# Tuning a minibinder against protein-L-isoaspartate O-methyltransferase domain-containing protein 1

The binder covers a largely hydrophobic surface of protein-L-isoaspartate O-methyltransferase domain-containing protein 1, made up of an exposed strand edge, a neighboring helix and nearby loops. All structures and outcomes here come from computation, not from binding measurements.

Target sequence: MGGAVSAGEDNDDLIDNLKEAQYIRTERVEQAFRAIDRGDYYLEGYRDNAYKDLAWKHGNIHLSAPCIYSEVMEALKLQPGLSFLNLGSGTGYLSTMVGLILGPFGINHGIELHPDVVEYAKEKLENFIKCSDSFDKFVQWLISTTNGISEVSEEHLVCI

Starting binder, 82 residues: MSEIEIEEKNGEISEEEAEKIVKIAKKLIEKFMPGKKKVRIPMRYLNKNGNIEKYIAIDYEDGKFSITTFLDDESKEKYRKR

Here is the predicted structure of the unmutated complex.
Amino acid sequence: MGGAVSAGEDNDDLIDNLKEAQYIRTERVEQAFRAIDRGDYYLEGYRDNAYKDLAWKHGNIHLSAPCIYSEVMEALKLQPGLSFLNLGSGTGYLSTMVGLILGPFGINHGIELHPDVVEYAKEKLENFIKCSDSFDKFVQWLISTTNGISEVSEEHLVCI
Amino acid sequence: MSEIEIEEKNGEISEEEAEKIVKIAKKLIEKFMPGKKKVRIPMRYLNKNGNIEKYIAIDYEDGKFSITTFLDDESKEKYRKR
Repeated sequence: MGGAVSAGEDNDDLIDNLKEAQYIRTERVEQAFRAIDRGDYYLEGYRDNAYKDLAWKHGNIHLSAPCIYSEVMEALKLQPGLSFLNLGSGTGYLSTMVGLILGPFGINHGIELHPDVVEYAKEKLENFIKCSDSFDKFVQWLISTTNGISEVSEEHLVCI
Repeated sequence: MSEIEIEEKNGEISEEEAEKIVKIAKKLIEKFMPGKKKVRIPMRYLNKNGNIEKYIAIDYEDGKFSITTFLDDESKEKYRKR
């Protein structure tokens, strides 16, 4: 007897709404969004609004509104085998969805300023991989801190 | 020579800002994507107060850059109600 308790019913409802509003326009982007459950990228206890088109911030952790991710993904015109470099990769939500499109021959790298956010993203990626039947075929993606990218961190806080 | 094409969906970017972004993107591609001819780079653009001002999608293909700009989450919220 335990009913599901959530602020949003599920990820598919969110994607249906994004499609209706024309923020998701291609099947490739739609399928990536449906495969990656946005709720998994929230801290436990903070998932009430996970499936609404709203941004969420907690400490250094940030999830943009879903429509921003979908418009960015549509604008990038993603296809298998491309190279992807996420500046400000955050939770890894976008990078993981993109990885599904890039496939095993793509290159996928994220750069994140905050070391605690890097560790959060690594944990979310590990959990996704554990729970995914099909992820064995993907090229792994990497998350680096800006500490290893000094030419980006100083002047480019404005750009990150 | 690099060519820069700008598409503004819900944000603005000056030619000077675009040149700075391309300069950064070139350095990042060299460091993280050496030898790659087709690279896709989303970027968060922060204002001088450290808040996200806009999102940028950068397409690099064979020496050419295309930049698409979007409004930040707060501006997108206002826009959504129209």

Each variant is built on, and compared with, the current lead, meaning the best design so far. Every swap is in the binder.

## Variant 1: A57K

What happens when lysine replaces A57 in the third strand?

Result: Predicted affinity is lower. The alanine rests against target L76, and the lysine also reaches target A75. A long, charged side chain probably suits this nonpolar spot poorly.

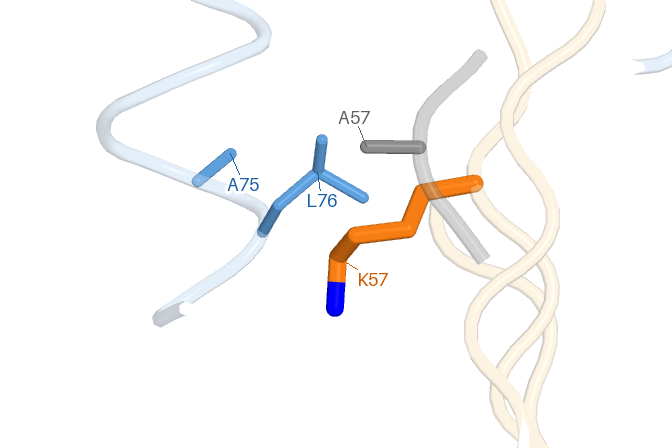
A57K beside target A75 and L76, with the old side chain gray, the new one orange and target residues blue. In every panel, a dashed line is a polar contact in that particular model; some don't hold up in repeat predictions, and the text doesn't count them.

## Variant 2: F32L and Y55D

How does the binder fare with leucine at 32 in the first helix and aspartate at 55 in the third strand?

Result: Computed binding goes down sharply, and the binder cannot be placed reliably. In the lead, F32 touches target L85 and I111, while Y55 meets target I68 and hydrogen-bonds to target S64. Losing either aromatic ring could be responsible.

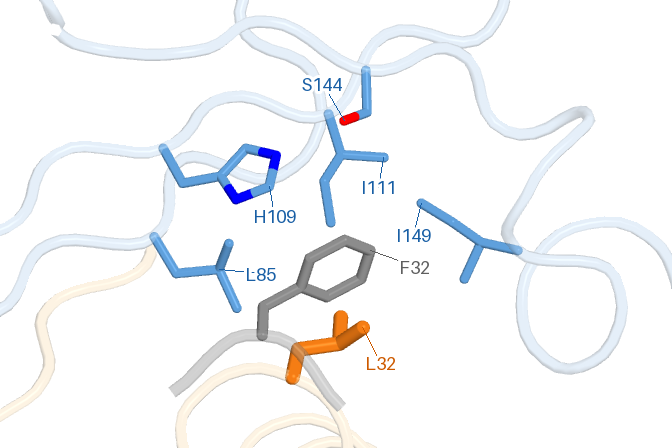
F32L, laid onto the earlier pose, near target L85, H109 and I111.

## Variant 3: R40A

What follows from shortening R40, in the second strand, to alanine?

Result: The swap is predicted to stabilize the complex. Alanine gives up arginine's contact with target L78 and its hydrogen bond to the target L76 backbone, but keeps the backbone pairing with target S83 and L85. Binder D59 gains a hydrogen bond to the target K77 backbone, and binder K9 a salt bridge with target E71, so the benefit may be indirect. R40A is carried forward.

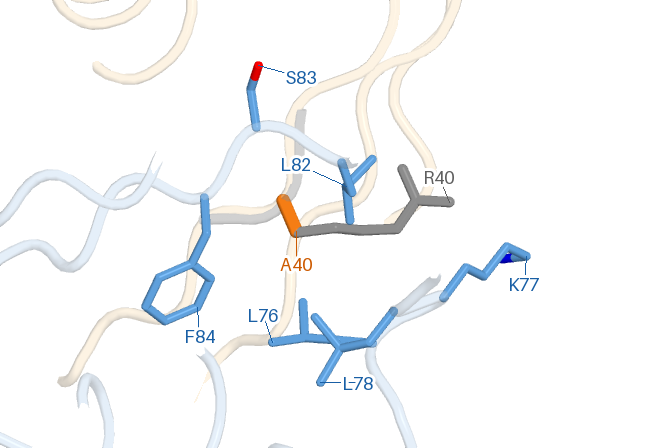
R40A near target L76, L78, L82 and S83.

## Variant 4: F32W and D59V

What is the effect of tryptophan at 32 combined with valine at 59 in the third strand?

Result: The predicted effect is strongly negative, and the binding arrangement becomes uncertain. Tryptophan may crowd the site F32 occupies by target I111, and valine lacks the polar side chain that D59 sets beside target K77. The two effects cannot be separated.

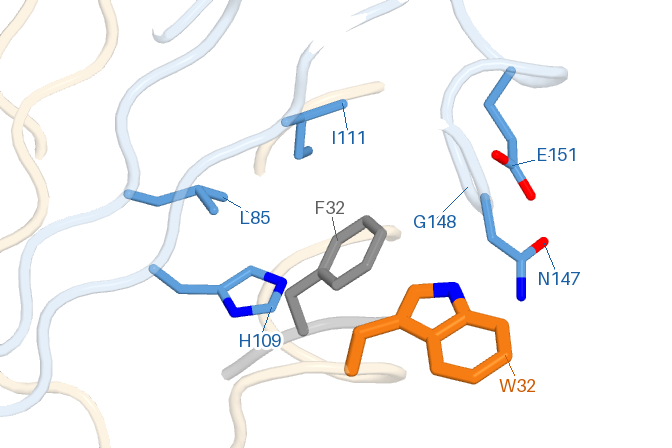
F32W, laid onto the earlier pose, near target L85, H109 and I111.

## Variant 5: L28N and E77R

How do asparagine at 28 in the first helix and arginine at 77 in the second affect the complex?

Result: Predicted affinity is higher. N28 touches target L87 as leucine did, and position 77 has no consistent target contact before or after. The binder shifts, gaining backbone hydrogen bonds from P42 and R44 to target L87. Binder K9 loses both its salt bridge and a like-charge approach to target R25. Better strand pairing may explain the gain, though neither swap can take sole credit. Both join the current lead.

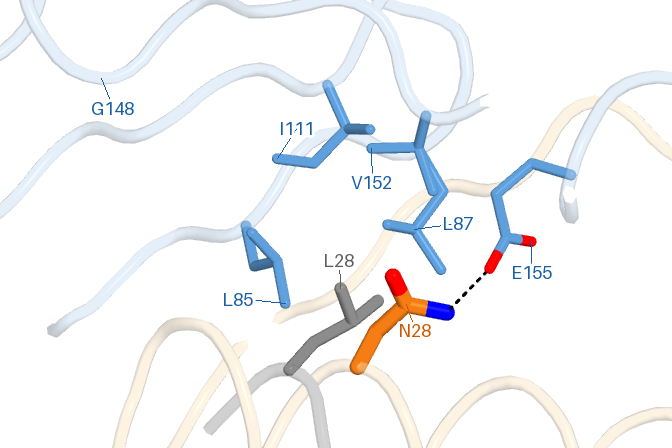
L28N among target L85, L87 and I111.

## Variant 6: R44D and D73E

What comes of aspartate at 44 in the second strand together with glutamate at 73 in the second helix?

Result: Computed binding is essentially unchanged. R44 touches target H62 and pairs with the target L87 backbone, whereas D44 holds neither contact in the shifted complex. Position 73 makes no lasting contact either way. The contacts do not explain why these losses are tolerated, and the current lead stays.

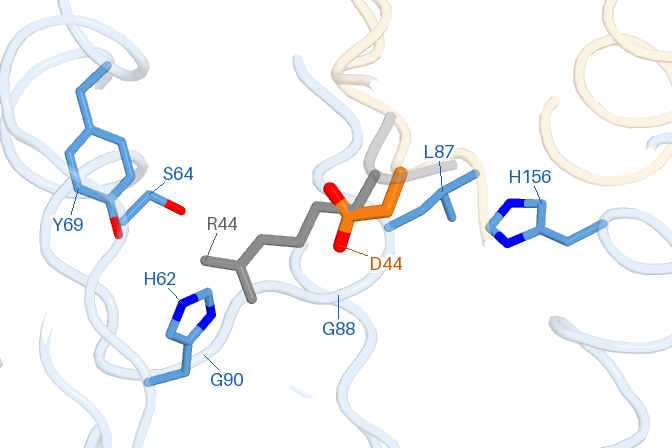
R44D near target H62, L87 and G88.

## Variant 7: N28D and A40K

What happens with an acid at 28 and a lysine at 40?

Result: The predicted effect is neutral. D28 keeps its contact with target L87 and adds a hydrogen bond to target H156. K40 restores arginine's former contacts with target L78 and the L76 backbone. Position 40 thus appears to have room for a long side chain, but the pair is not kept.

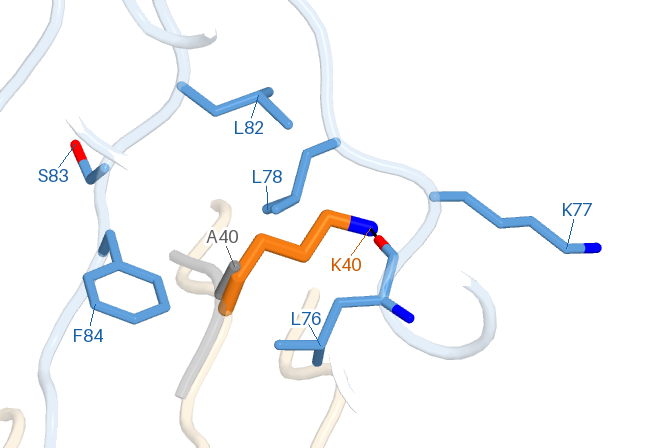
A40K near target L76, L78, L82 and S83.

## Variant 8: L46Q

How does glutamine compare with leucine at 46 in the second strand?

Result: Predicted affinity stays about level. Leucine only grazes target C159 and I160, and glutamine just brushes target L157 and V158. Such a peripheral side chain probably contributes little, polar or not.

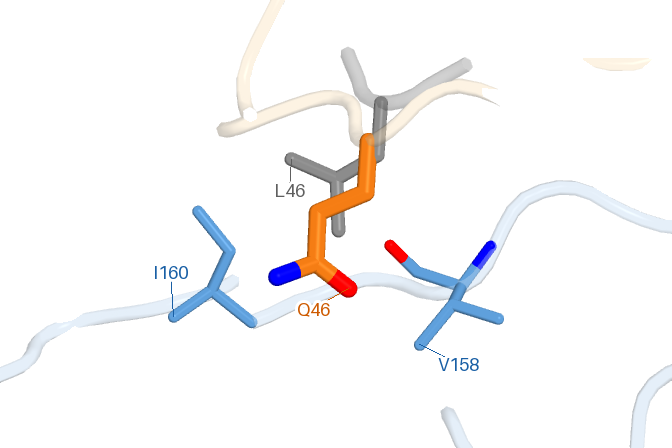
L46Q near target V158 and I160.

## Variant 9: A57F

What does phenylalanine do in place of A57?

Result: It is predicted to destabilize the complex greatly. The ring touches target A75 as well as L76, but binder P42 loses target L94 and binder Y45 loses target V158. Since both a charged and a hydrophobic replacement fare worse than alanine, limited space is the likely problem.

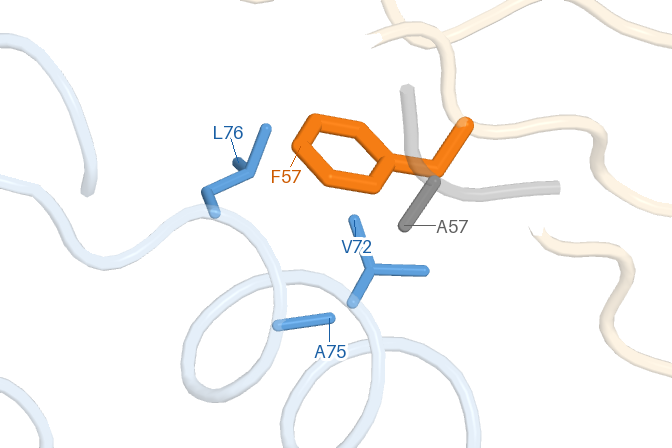
A57F beside target V72, A75 and L76.

## Variant 10: K27Y and K36Y

What if tyrosines replace K27 in the first helix and K36 in the following loop?

Result: Computed binding goes down. Neither residue at 27 consistently reaches the target, while Y36 adds target S83 to lysine's contact with target I107. Nearby, binder F32 loses a backbone hydrogen bond to target H109, and binder M33 loses target F84. Disturbing these neighbors may outweigh the added contact.

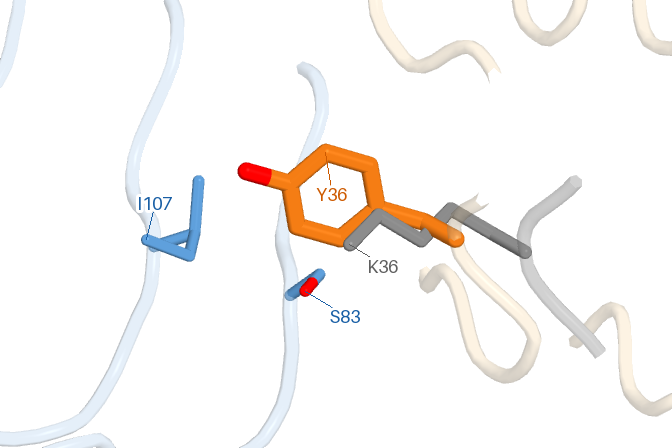
K36Y beside target S83 and I107.

## Variant 11: A40N and A57Y

How does the binder respond to asparagine at 40 and tyrosine at 57?

Result: Predicted affinity is much lower, with no dependable model of the complex. Both alanines lie against target L76 in the lead. Crowding by tyrosine would fit the other swaps at 57, although asparagine may contribute.

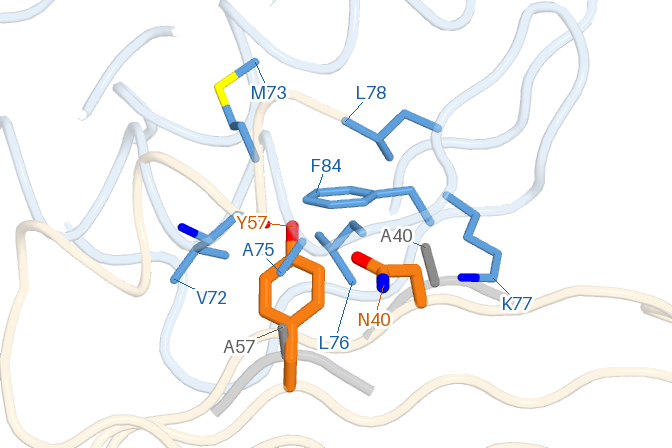
A40N and A57Y, laid onto the earlier pose, around target A75, L76 and F84.

## Variant 12: P42L and L46F

What follows from placing leucine at 42 and phenylalanine at 46, both in the second strand?

Result: Computed binding holds roughly steady. L42 trades proline's contacts with target L76 and L94 for target V72. It also gains a backbone hydrogen bond to target L85, plausibly because leucine has the amide hydrogen that proline lacks. F46 meets target C159 and pairs with the target L157 backbone. Gains and losses may cancel, and the current lead stays.

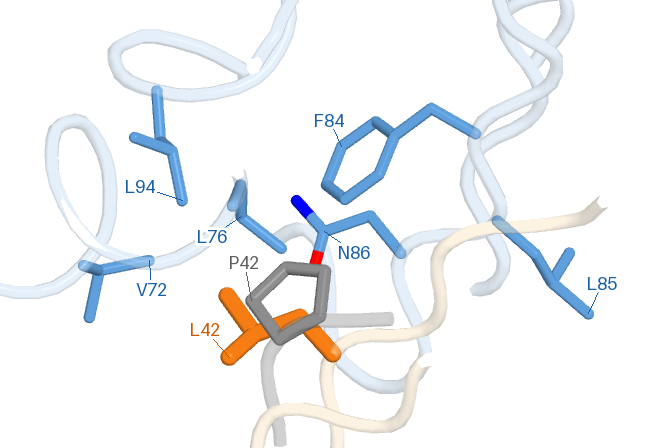
P42L among target V72, L76, F84, L85 and L94.

## Variant 13: T68L and L71M

What is the effect of leucine at 68 in the fourth strand with methionine at 71 in the next loop?

Result: The predicted effect is positive. Binder L68 touches target A75 as threonine did, and binder M71, like the leucine before it, only skims target I68. The binder shifts, bringing its K27 into a salt bridge with target E155 and its Y55 against target S64. Leucine may suit the nonpolar A75 better than threonine, but its share of the gain is unknown. Both swaps enter the current lead.

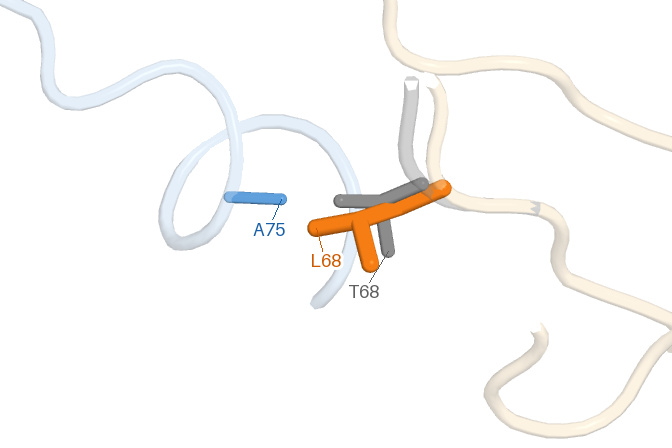
T68L beside target A75.

## Variant 14: R44N and Y45L

How do asparagine at 44 and leucine at 45 change the second strand's fit?

Result: The pair is predicted to destabilize the complex. N44 keeps the backbone pairing with target L87 but exchanges arginine's hydrogen bond to target H62 for one to the target G88 backbone. Position 45 moves from target I160 to target V152, H156 and V158, and binder K27 loses its salt bridge. Because an earlier variant tolerates losing R44, Y45L or the shifted binder may be the cause.

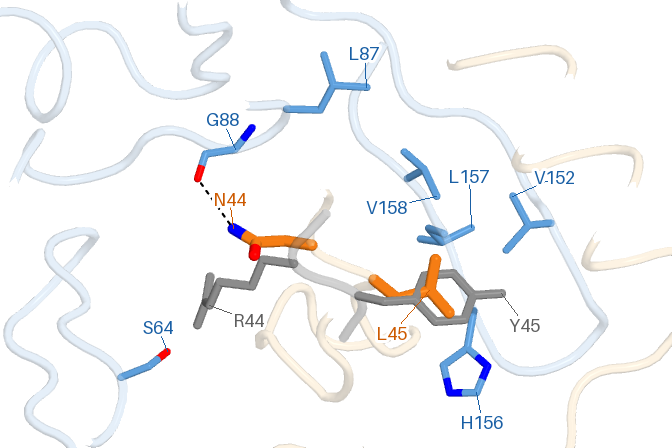
R44N and Y45L near target L87, G88, V152, H156 and V158.

## Variant 15: Y55E

What happens when glutamate alone replaces Y55?

Result: Computed binding goes down. Tyrosine lies against target S64, I68, Y69, V72 and L94. Glutamate retains only S64 and I68, hydrogen-bonding to the serine, and the binder shifts and loses its K27 salt bridge. An acid seems a poor substitute for a ring in this mostly hydrophobic site, consistent with the variant containing Y55D.

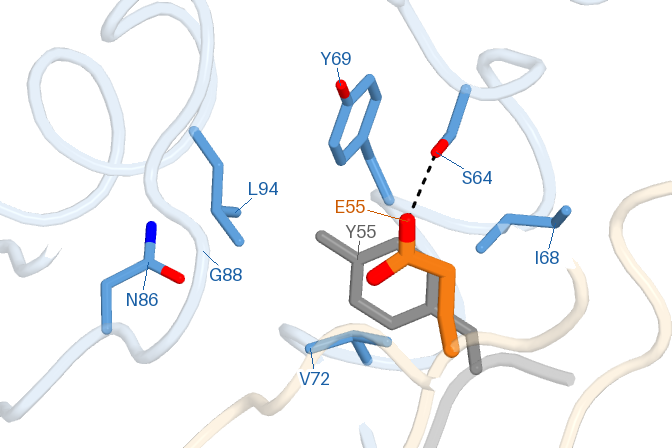
Y55E among target S64, I68, Y69, V72 and L94.

## Variant 16: F70A and D72P

How does the binder fare with alanine at 70 in the fourth strand and proline at 72 in the adjoining loop?

Result: Predicted affinity is lower. Binder A70 keeps phenylalanine's contacts with target E71 and V72 but loses target A75. Binder P72 adds target Y23, C67 and E71 to aspartate's contact with target I68. The binder shifts, and its K27 salt bridge breaks. Reduced coverage of the target helix may be responsible, though proline could also alter the loop.

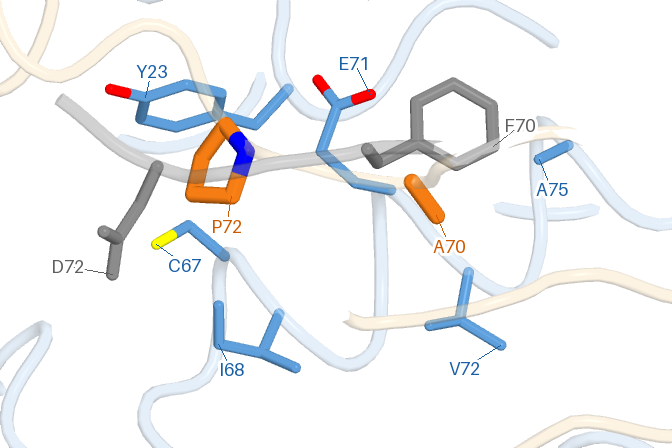
F70A and D72P near target Y23, I68, E71, V72 and A75, with the old binder laid onto the new pose.

## The resulting design

Variant 13 is the best overall, carrying L28N, R40A, T68L, L71M and E77R. Its predicted binding is far stronger than that of the starting binder, and its interface is modelled with confidence.

Final binder: MSEIEIEEKNGEISEEEAEKIVKIAKKNIEKFMPGKKKVAIPMRYLNKNGNIEKYIAIDYEDGKFSILTFMDDESKRKYRKR

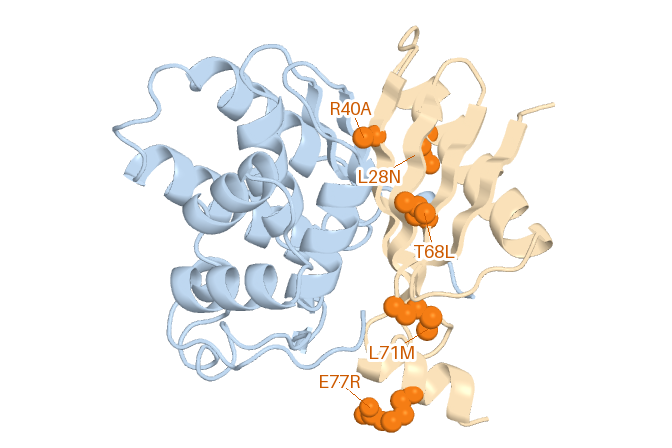
The whole final complex, with the target pale blue, the binder pale orange and side chains that differ from the start as orange spheres.

## What this target wants from a binder

The predictions favor a binder strand that pairs with the target backbone at S83, L85 and L87 through binder positions 40, 42 and 44. Hydrophobic binder residues M33, I41 and M43 cover the same target strand. Alanine serves well at 40, where a longer side chain brings no evident benefit.

Against the target helix, the predictions favor alanine at binder position 57 and tyrosine at 55. They argue against bulk at 57 and acids at 55. Support for keeping binder F32, Y45, L68 and F70 as hydrophobic contacts is less direct, since each is changed only alongside another residue. The same caution applies to binder K27, which offers a positive charge to target E155.

Binder position 46 appears tolerant, and 28 accepts a polar side chain. Throughout, the predictions favor side chains that fit the available space and chemistry over those that simply touch more of the target.